Target, a bacterial MazG-like protein: MNETPAHYEKAGLIEADERALQVRAQYEQIEQRVLGRTWTLPELALGFTNDAAYVGRLVLAAESTWGIDGDVDAELRHKLAECLWWVFVLADRLDVDMPEAYEATMDRIGDGLQRTLEGMPKS

Starting nanobody, numbered sequentially along the chain: EVQLVESGGGLVQAGGSLRLSCVASGIISSANIMAWYRQPPGNERDWVATIDQFITRYADSVKGRFTVSRDNAKNTLYLQMNSLEPEDTATYYCWDVINNIWGQGTLVTVSS

This is the structural model for those sequences.
């Protein structure tokens, strides 16, 4: 990587957002052709919820001695990527600038946690 | 990689029923779209039914007789075929629309 960390991080999140929406546009073309309509916002929200729950089940399988044989790690990588995709798709439909919202939210939470750590009782 | 294996085909008399299964061996997204097609002897593949999480559609020729369903826990797509007619004789294929992957097919023969 020859980019500075700051430029890399911003370009990476913005590029991920754009790529996720390009993939969503491909889904919509197929949905229109084979289903007669595209998914609604509530349907997209439920799709996200289902995949997020599936990540939870895969985590349990990965940590269990009774896990099913298979490539749980590959499934986890795939499902985590899809969850990120869902977030960008939902944000777009809700008119949220996700790269901006993420940075602002992390700054706010990080600052608050730092103040708590500095002010904690010593025992 | 997703692979699809159909099963449940066979010989049945007109008026009978069969249930076809399509087992997927890979990751299936909540956004995925699955379909059944059939190819009558000497003809092109014809659309039968399409299903995703929220929407199900059927060809006019099978409405009311065929039902498509999914069991996500088993990664399995089903086609319940009732009131079968000789014109339903075909090789039935499942199609993973998003990944553009077809199964190898299962033969259904309906005798009069």
């Amino acid at each position: 990587m020859n980019e500075t960390p700051a430029h890399y991080e911003k370009a990476g999140l913005i590029e991920a957002d754009e790529r996720a929406l390009q993939v969503r546009a491909q889904y919509e073309q197929i949905e229109q052709r084979v289903l007669g309509r595209t998914w609604t916002l509530p349907e997209l929200a439920l799709g996200f919820t289902n995949d997020a729950a599936y990540v939870g089940r895969l985590v349990l399988a990965a940590e269990s001695t009774w896990g099913i044989d298979g490539d749980v790690d590959a499934e986890l990588r795939h499902k985590l990527a899809e969850c990120l995709w869902w977030v960008f798709v939902l944000a777009d439909r809700l008119d949220v600038d996700m790269p901006e919202a993420y940075e602002a939210t992390m700054d706010r939470i990080g600052d608050g946690l730092q103040r708590t750590l500095e002010g904690m009782p010593k025992s | 990689e997703v692979q699809l294996v159909e099963s449940g085909g066979g010989l049945v008399q007109a008026g009978g029923s069969l249930r076809l299964s399509c087992v997927a061996s890979g990751i299936i997204s909540s956004a995925n779209i699955m379909a059944w097609y059939r190819q009558p002897p000497g003809n092109e593949r014809d659309w039968v039914a399409t299903i995703d999480q929220f929407i199900t559609r059927y060809a006019d020729s099978v409405k009311g007789r065929f039902t498509v369903s999914r069991d996500n826990a088993k990664n399995t797509l089903y086609l319940q075929m009732n009131s079968l007619e000789p014109e339903d004789t075909a090789t039935y294929y499942c199609w993973d629309v998003i990944n553009n992957i077809w199964g190898q097919g299962t033969l259904v023969t309906v005798s009069s």

All structures and effects described here were computed, and none was measured in an experiment.

The first step was T56P+R57K, in the binder's CDR2 loop. T56 had no stable target contact, and R57 lay against target L35. The prediction was essentially unchanged, so the starting design remained the parent sequence. K57 hydrogen-bonded to the target L35 backbone and binder D52 gained a salt bridge to target R37, but binder I33 and I55 lost packing, which may have offset those gains.

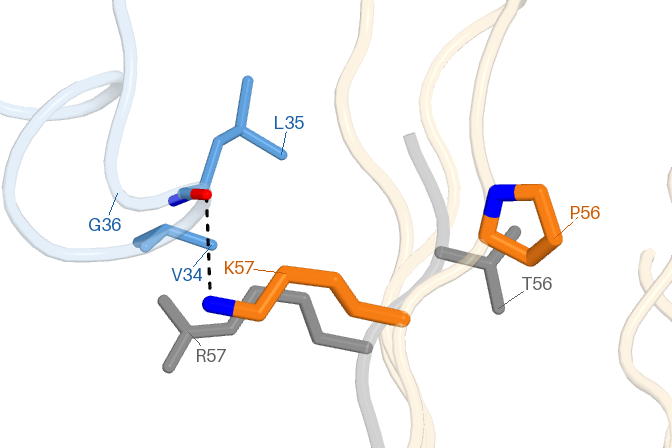
T56P+R57K near target V34, L35 and G36, with old side chains in gray, new ones in orange and target residues in blue. The close-ups each come from a single predicted structure, whose polar contacts are dashed; a bond that most other predictions lack is treated as absent in the text.

F54H+R57L changed CDR2 where F54 rested on target W39, E43 and L46, and R57 on target L35. The variant scored below the parent sequence. It could not be placed reliably on the target, leaving no contacts to explain the loss.

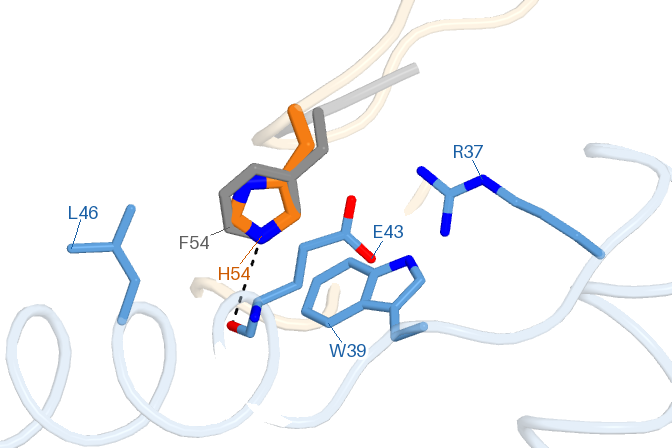
F54H beside target R37, W39, E43 and L46.

In Q53I+V97G, CDR2 residue Q53 had touched target W39 and hydrogen-bonded to target N50, while CDR3 residue V97 only grazed target I30. The pair was predicted to diminish binding. Its binding geometry was uncertain, though isoleucine cannot supply that hydrogen bond and glycine may have loosened CDR3.

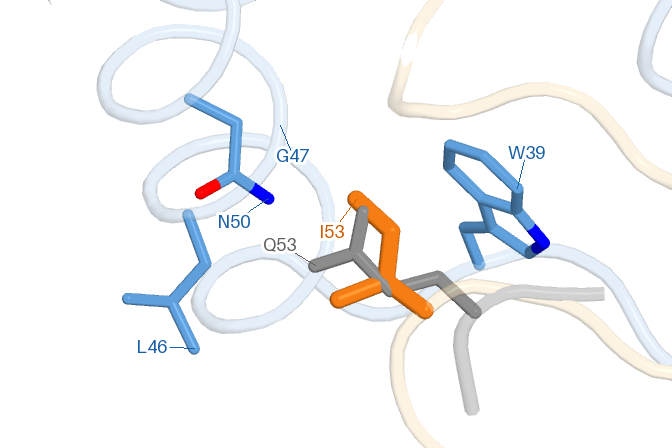
Q53I with target W39, L46, G47 and N50.

S29V+T50M replaced a CDR1 serine hydrogen-bonded to target E82 and a CDR2 threonine packed against target L35. It came out behind in the prediction. No dependable complex emerged, and either the missing hydroxyl or the longer methionine could have been responsible.

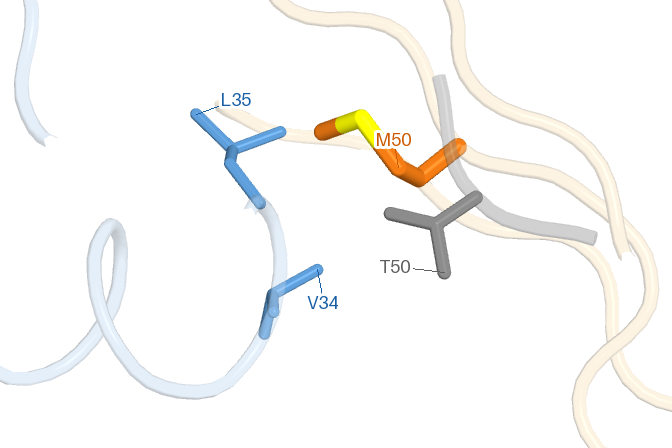
T50M next to target V34 and L35.

Next came S30D+F54L. In CDR1, S30 hydrogen-bonded to target D51, and in CDR2, F54 covered target W39, E43 and L46. The variant was predicted to bind more weakly, with no well-defined position on the target. An aspartate beside target D51 would plausibly be repelled, but its effect was not separated from losing the aromatic ring.

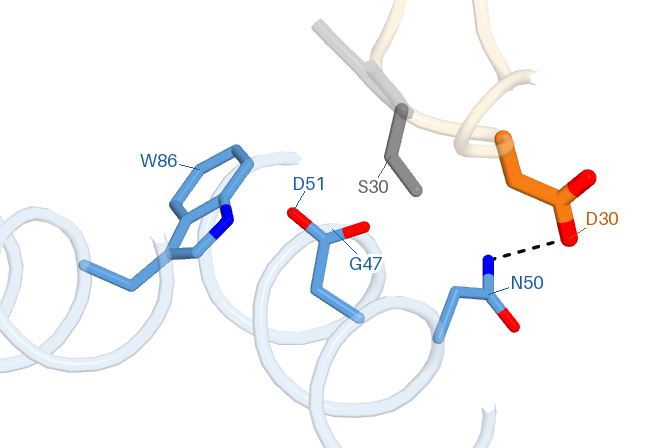
S30D among target G47, N50, D51 and W86.

A31M lengthened a small CDR1 side chain that touched target Y27 and W86. This change was predicted to boost binding and entered the parent sequence. Methionine kept those contacts and reached target E31, W39 and W85, while binder S30 gained packing against target W86. The flexible, nonpolar chain probably filled space among the aromatic rings that alanine had left empty.

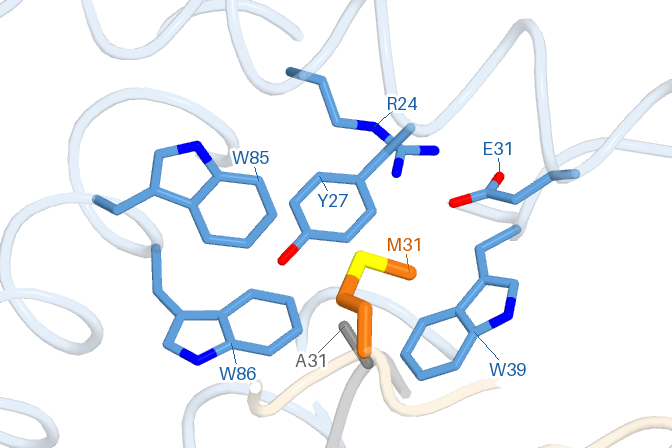
A31M surrounded by target Y27, E31, W39, W85 and W86.

I55F+I98V altered CDR2 residue I55, which leaned on target L35 and R37, and CDR3 residue I98, which met target Y27. The result scored below the parent sequence. F55 contacted target R37 and E43 but not L35, while V98 still reached target Y27. Trading a nonpolar partner for a charged one may have hurt, as may shortening the CDR3 side chain.

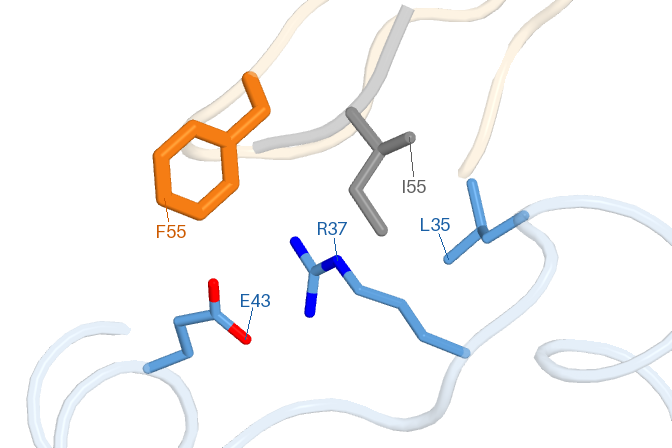
I55F alongside target L35, R37 and E43.

With I33L+I55G, the residues replaced were I33 in CDR1, against target V34 and L35, and I55 in CDR2, against target L35 and R37. Weaker binding was predicted. L33 kept the same partners, but G55 made no lasting contact, and packing disappeared between binder S30 and target W86 and between binder Q53 and target W39. These losses apparently outweighed a new hydrogen bond from binder T50 to the target V34 backbone.

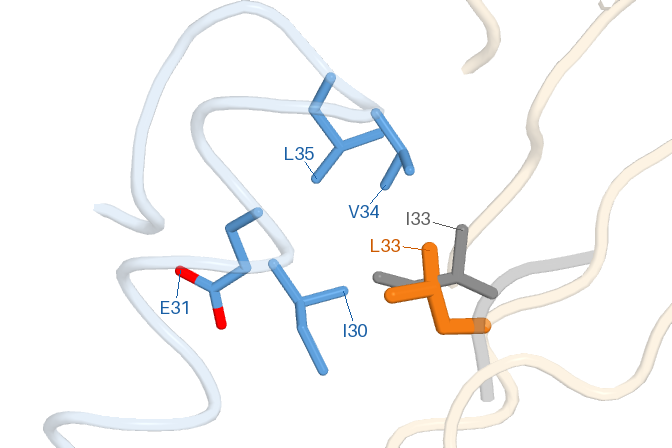
I33L facing target I30, E31, V34 and L35.

I27R put a positive charge in CDR1 where isoleucine had packed against target A74 and H78. In the prediction it came out behind. The complex was too uncertain to read, although exchanging a nonpolar contact for a charge near target K79 could have been unfavorable.

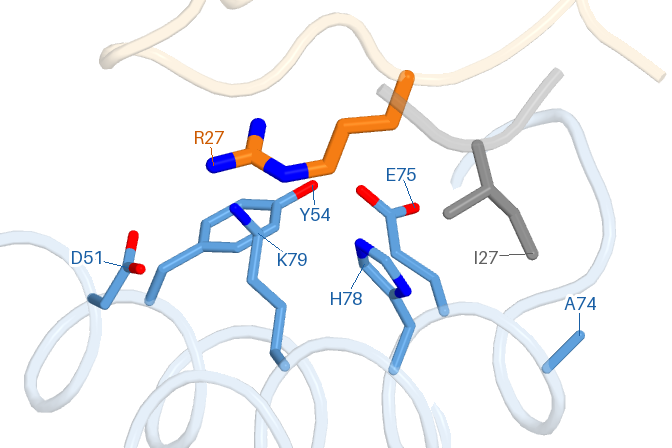
I27R, overlaid on the earlier design's pose, near target Y54, A74, H78 and K79.

The next step, I33K+Q53W, changed the CDR1 contact with target V34 and L35 and the CDR2 contact with target W39 and N50. It was predicted to diminish binding and gave no trustworthy arrangement. Burying lysine against nonpolar residues is generally costly, and tryptophan may also have been too bulky.

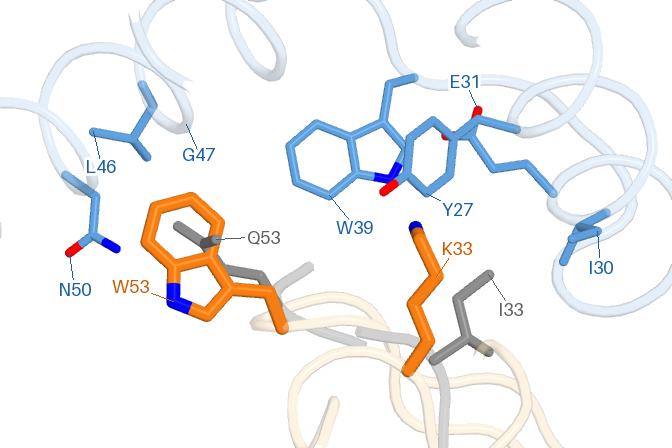
I33K+Q53W with target Y27, I30, E31, W39, L46 and N50.

D52G+R57H replaced CDR2 residues that both touched target L35, with D52 also packing against and hydrogen-bonding to target W39. The variant scored far below the parent sequence. Its placement was unresolved, but glycine cannot make aspartate's side-chain hydrogen bond, which may account for part of the drop.

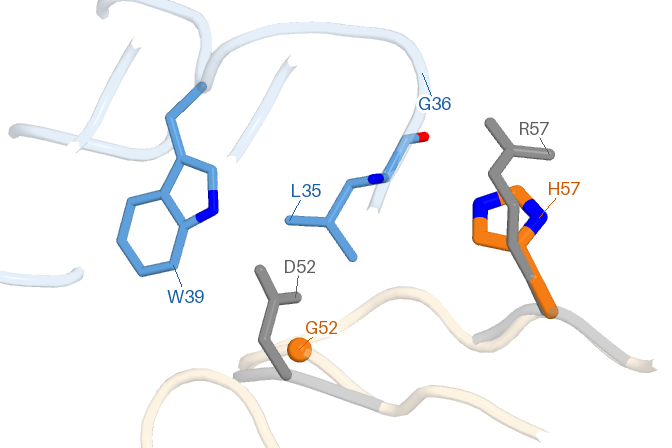
D52G+R57H, superimposed on the earlier design's pose, beside target L35, G36 and W39.

M31I+Q53R revisited M31, seated among the target's aromatic residues, and Q53, which met target W39 and N50. The prediction came out about level, and the parent sequence was kept. I31 retained target Y27, W39, W85 and W86 but not E31, while R53 packed against target W39 and N50 without the hydrogen bond. This suggested that another sizable nonpolar residue could serve at binder position 31, and that the bond was dispensable here.

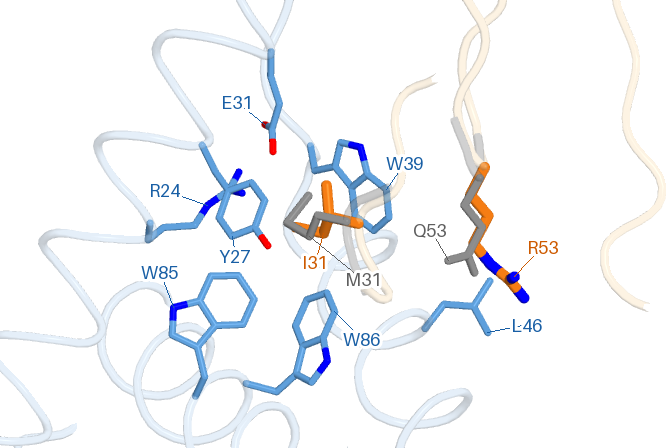
M31I+Q53R amid target Y27, E31, W39, L46, W85 and W86.

S30R+I98L followed. By now binder S30 hydrogen-bonded to target D51, K79 and E82 and packed against target E82 and W86, while binder I98 touched target Y27. This design was predicted to bind much more weakly. No credible complex was obtained, so it remained only a possibility that arginine was too large for the serine's polar network.

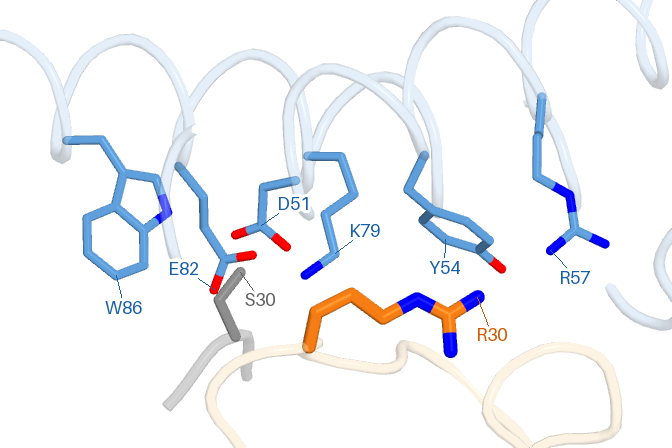
S30R near target D51, Y54, K79, E82 and W86.

I27R+S30Y combined changes in CDR1, where I27 lay on target A74 and H78 and S30 bonded to target D51, K79 and E82. The pair came out ahead in the prediction and became the parent sequence. The binder shifted, placing R27 against target Y54 and Y30 across target L46, G47 and N50. Binder M31 exchanged target Y27 for G47, binder I33 gained packing on target W39 as binder D52 and Q53 lost theirs, and binder T50 bonded to the target V34 backbone. Since I27R alone had fallen behind, S30Y made the difference in this background, probably by laying its ring on the flat helix surface at target G47.

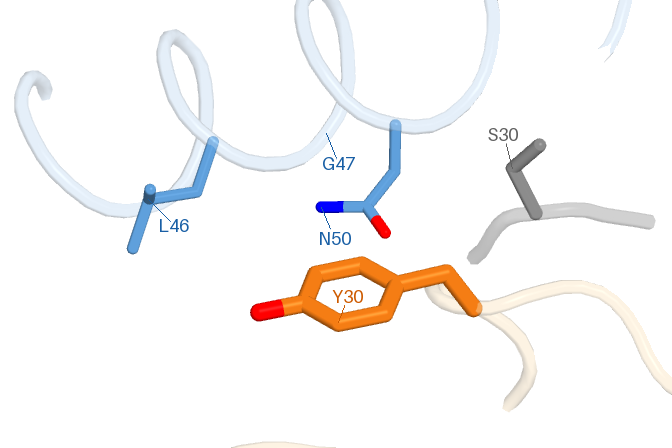
S30Y at target L46, G47 and N50, with the old binder overlaid on the new pose.

T50P+T56P introduced prolines into CDR2. T50 had packed against target V34 and bonded to its backbone, whereas T56 had no persistent partner. The variant was predicted to bind more tightly, and both changes were carried forward. P50 kept the packing without the hydrogen bond, and P56 still made no stable contact. Binder F54 gained target W39 and binder R57 bonded to the target R33 backbone, although binder I33 and I55 lost some packing. The prolines may have favored a useful loop shape, but neither was tested alone.

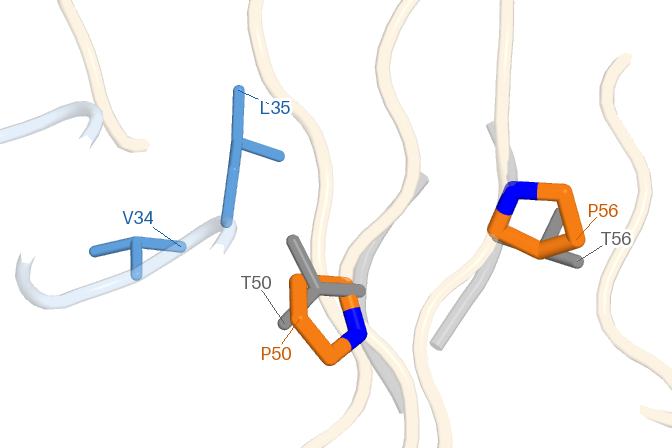
T50P+T56P with target V34 and L35.

Y30L+D52Y exchanged the CDR1 tyrosine on target L46, G47 and N50 and the CDR2 aspartate that touched target L35, salt-bridged to target R37 and hydrogen-bonded to target W39. It came out far behind in the prediction. L30 reached only target N50, and Y52 packed against target L35, W39 and E43 without either polar interaction. Binder Q53 gained contacts with target E43 and L46, but binder F54 lost packing and binder S29 lost its bond to target K79. Both changes plausibly contributed.

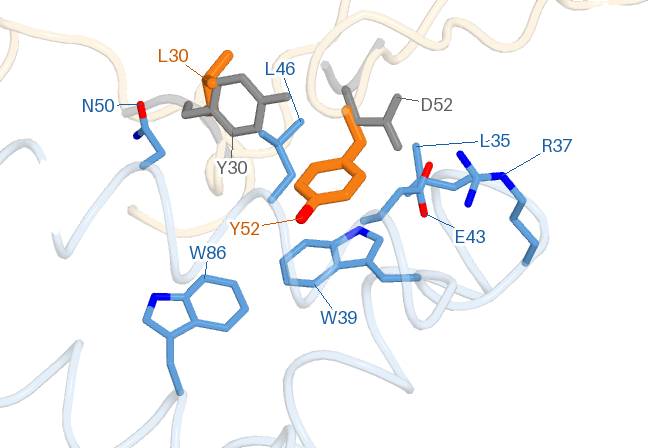
Y30L+D52Y among target L35, R37, W39, E43, L46 and N50.

Y30H changed only the CDR1 ring lying over target L46, G47 and N50. It was predicted to diminish binding sharply. H30 held no consistent contact, and the bond from binder S29 to target K79 vanished again. The smaller, more polar ring seemingly could neither cover this patch nor steady the neighboring serine.

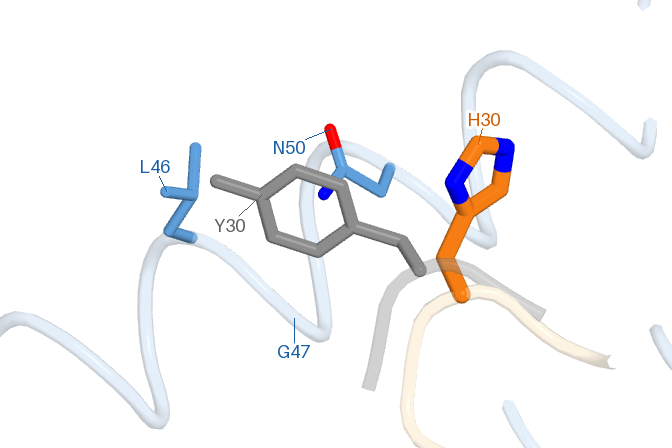
Y30H beside target L46, G47 and N50.

In S29P+I33F, both in CDR1, S29 had hydrogen-bonded to target K79 and I33 had nestled against target L35 and W39. Much weaker binding was predicted, and the binder's location was unclear. Proline removes the hydroxyl and restricts the backbone, while phenylalanine may have crowded the site, but no contacts were available to distinguish these explanations.

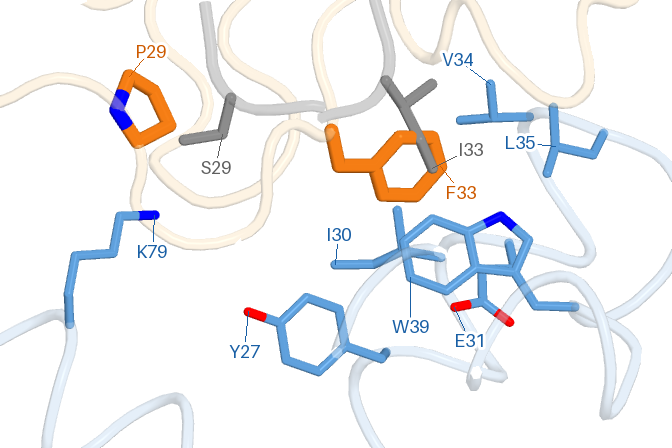
S29P+I33F with target Y27, V34, L35, W39 and K79.

R57K was then tried alone, replacing a CDR2 arginine that packed against target L35 and bonded to the backbone of target R33 and V34. It scored on a par with the parent sequence and was not adopted. K57 kept the packing but lost the hydrogen bonds, suggesting that they added little.

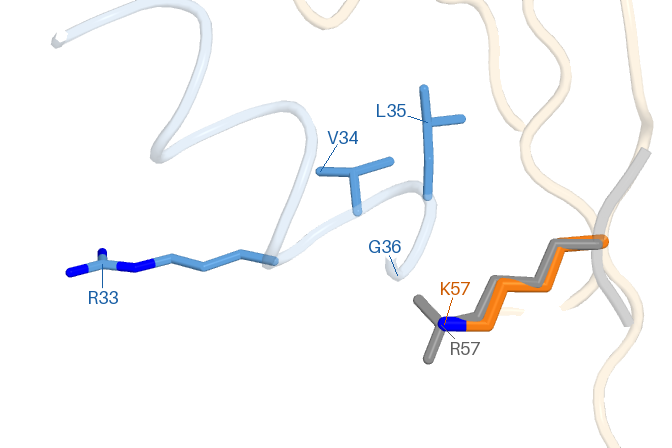
R57K near target R33, V34, L35 and G36.

The best design overall carried I27R+S30Y+A31M+T50P+T56P. It scored far above the starting nanobody, and its interface was predicted with confidence.

Final sequence: EVQLVESGGGLVQAGGSLRLSCVASGRISYMNIMAWYRQPPGNERDWVAPIDQFIPRYADSVKGRFTVSRDNAKNTLYLQMNSLEPEDTATYYCWDVINNIWGQGTLVTVSS

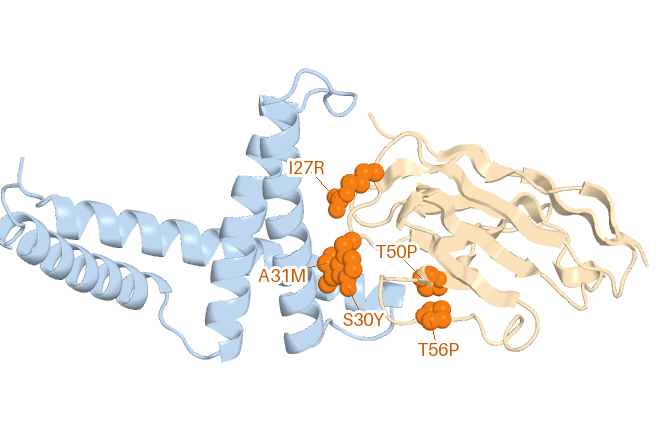
The whole final complex, with the target in pale blue, the binder in pale orange and side chains that differ from the start as orange spheres.

Taken together, the predictions favored a binder that covered the target's helices and the loop around target R37 and W39, mainly through CDR1 and CDR2. In CDR1, the clearest preferences were tyrosine at position 30, across target L46, G47 and N50, and a sizable nonpolar residue such as methionine at 31, against target W39 and W86. Alongside them, the best design kept serine at 29 to bond with target K79 and isoleucine at 33 to pack on target L35 and W39. Binder R27 was accepted only with Y30 and sat near the like charge of target K79, so its own value was uncertain.

In CDR2, the favored arrangement had aspartate at 52 for target R37 and W39, nonpolar side chains at 54 and 55, and the prolines at 50 and 56 together, with either arginine or lysine at 57 lying on target L35. In CDR3, V97 and I98 added packing against target V34 and Y27, respectively. The predictions argued most directly against histidine at binder position 30. On the evidence of paired changes only, they also discouraged leucine or a charge at 30, lysine or phenylalanine at 33, and giving up binder S29, D52, F54 or I55.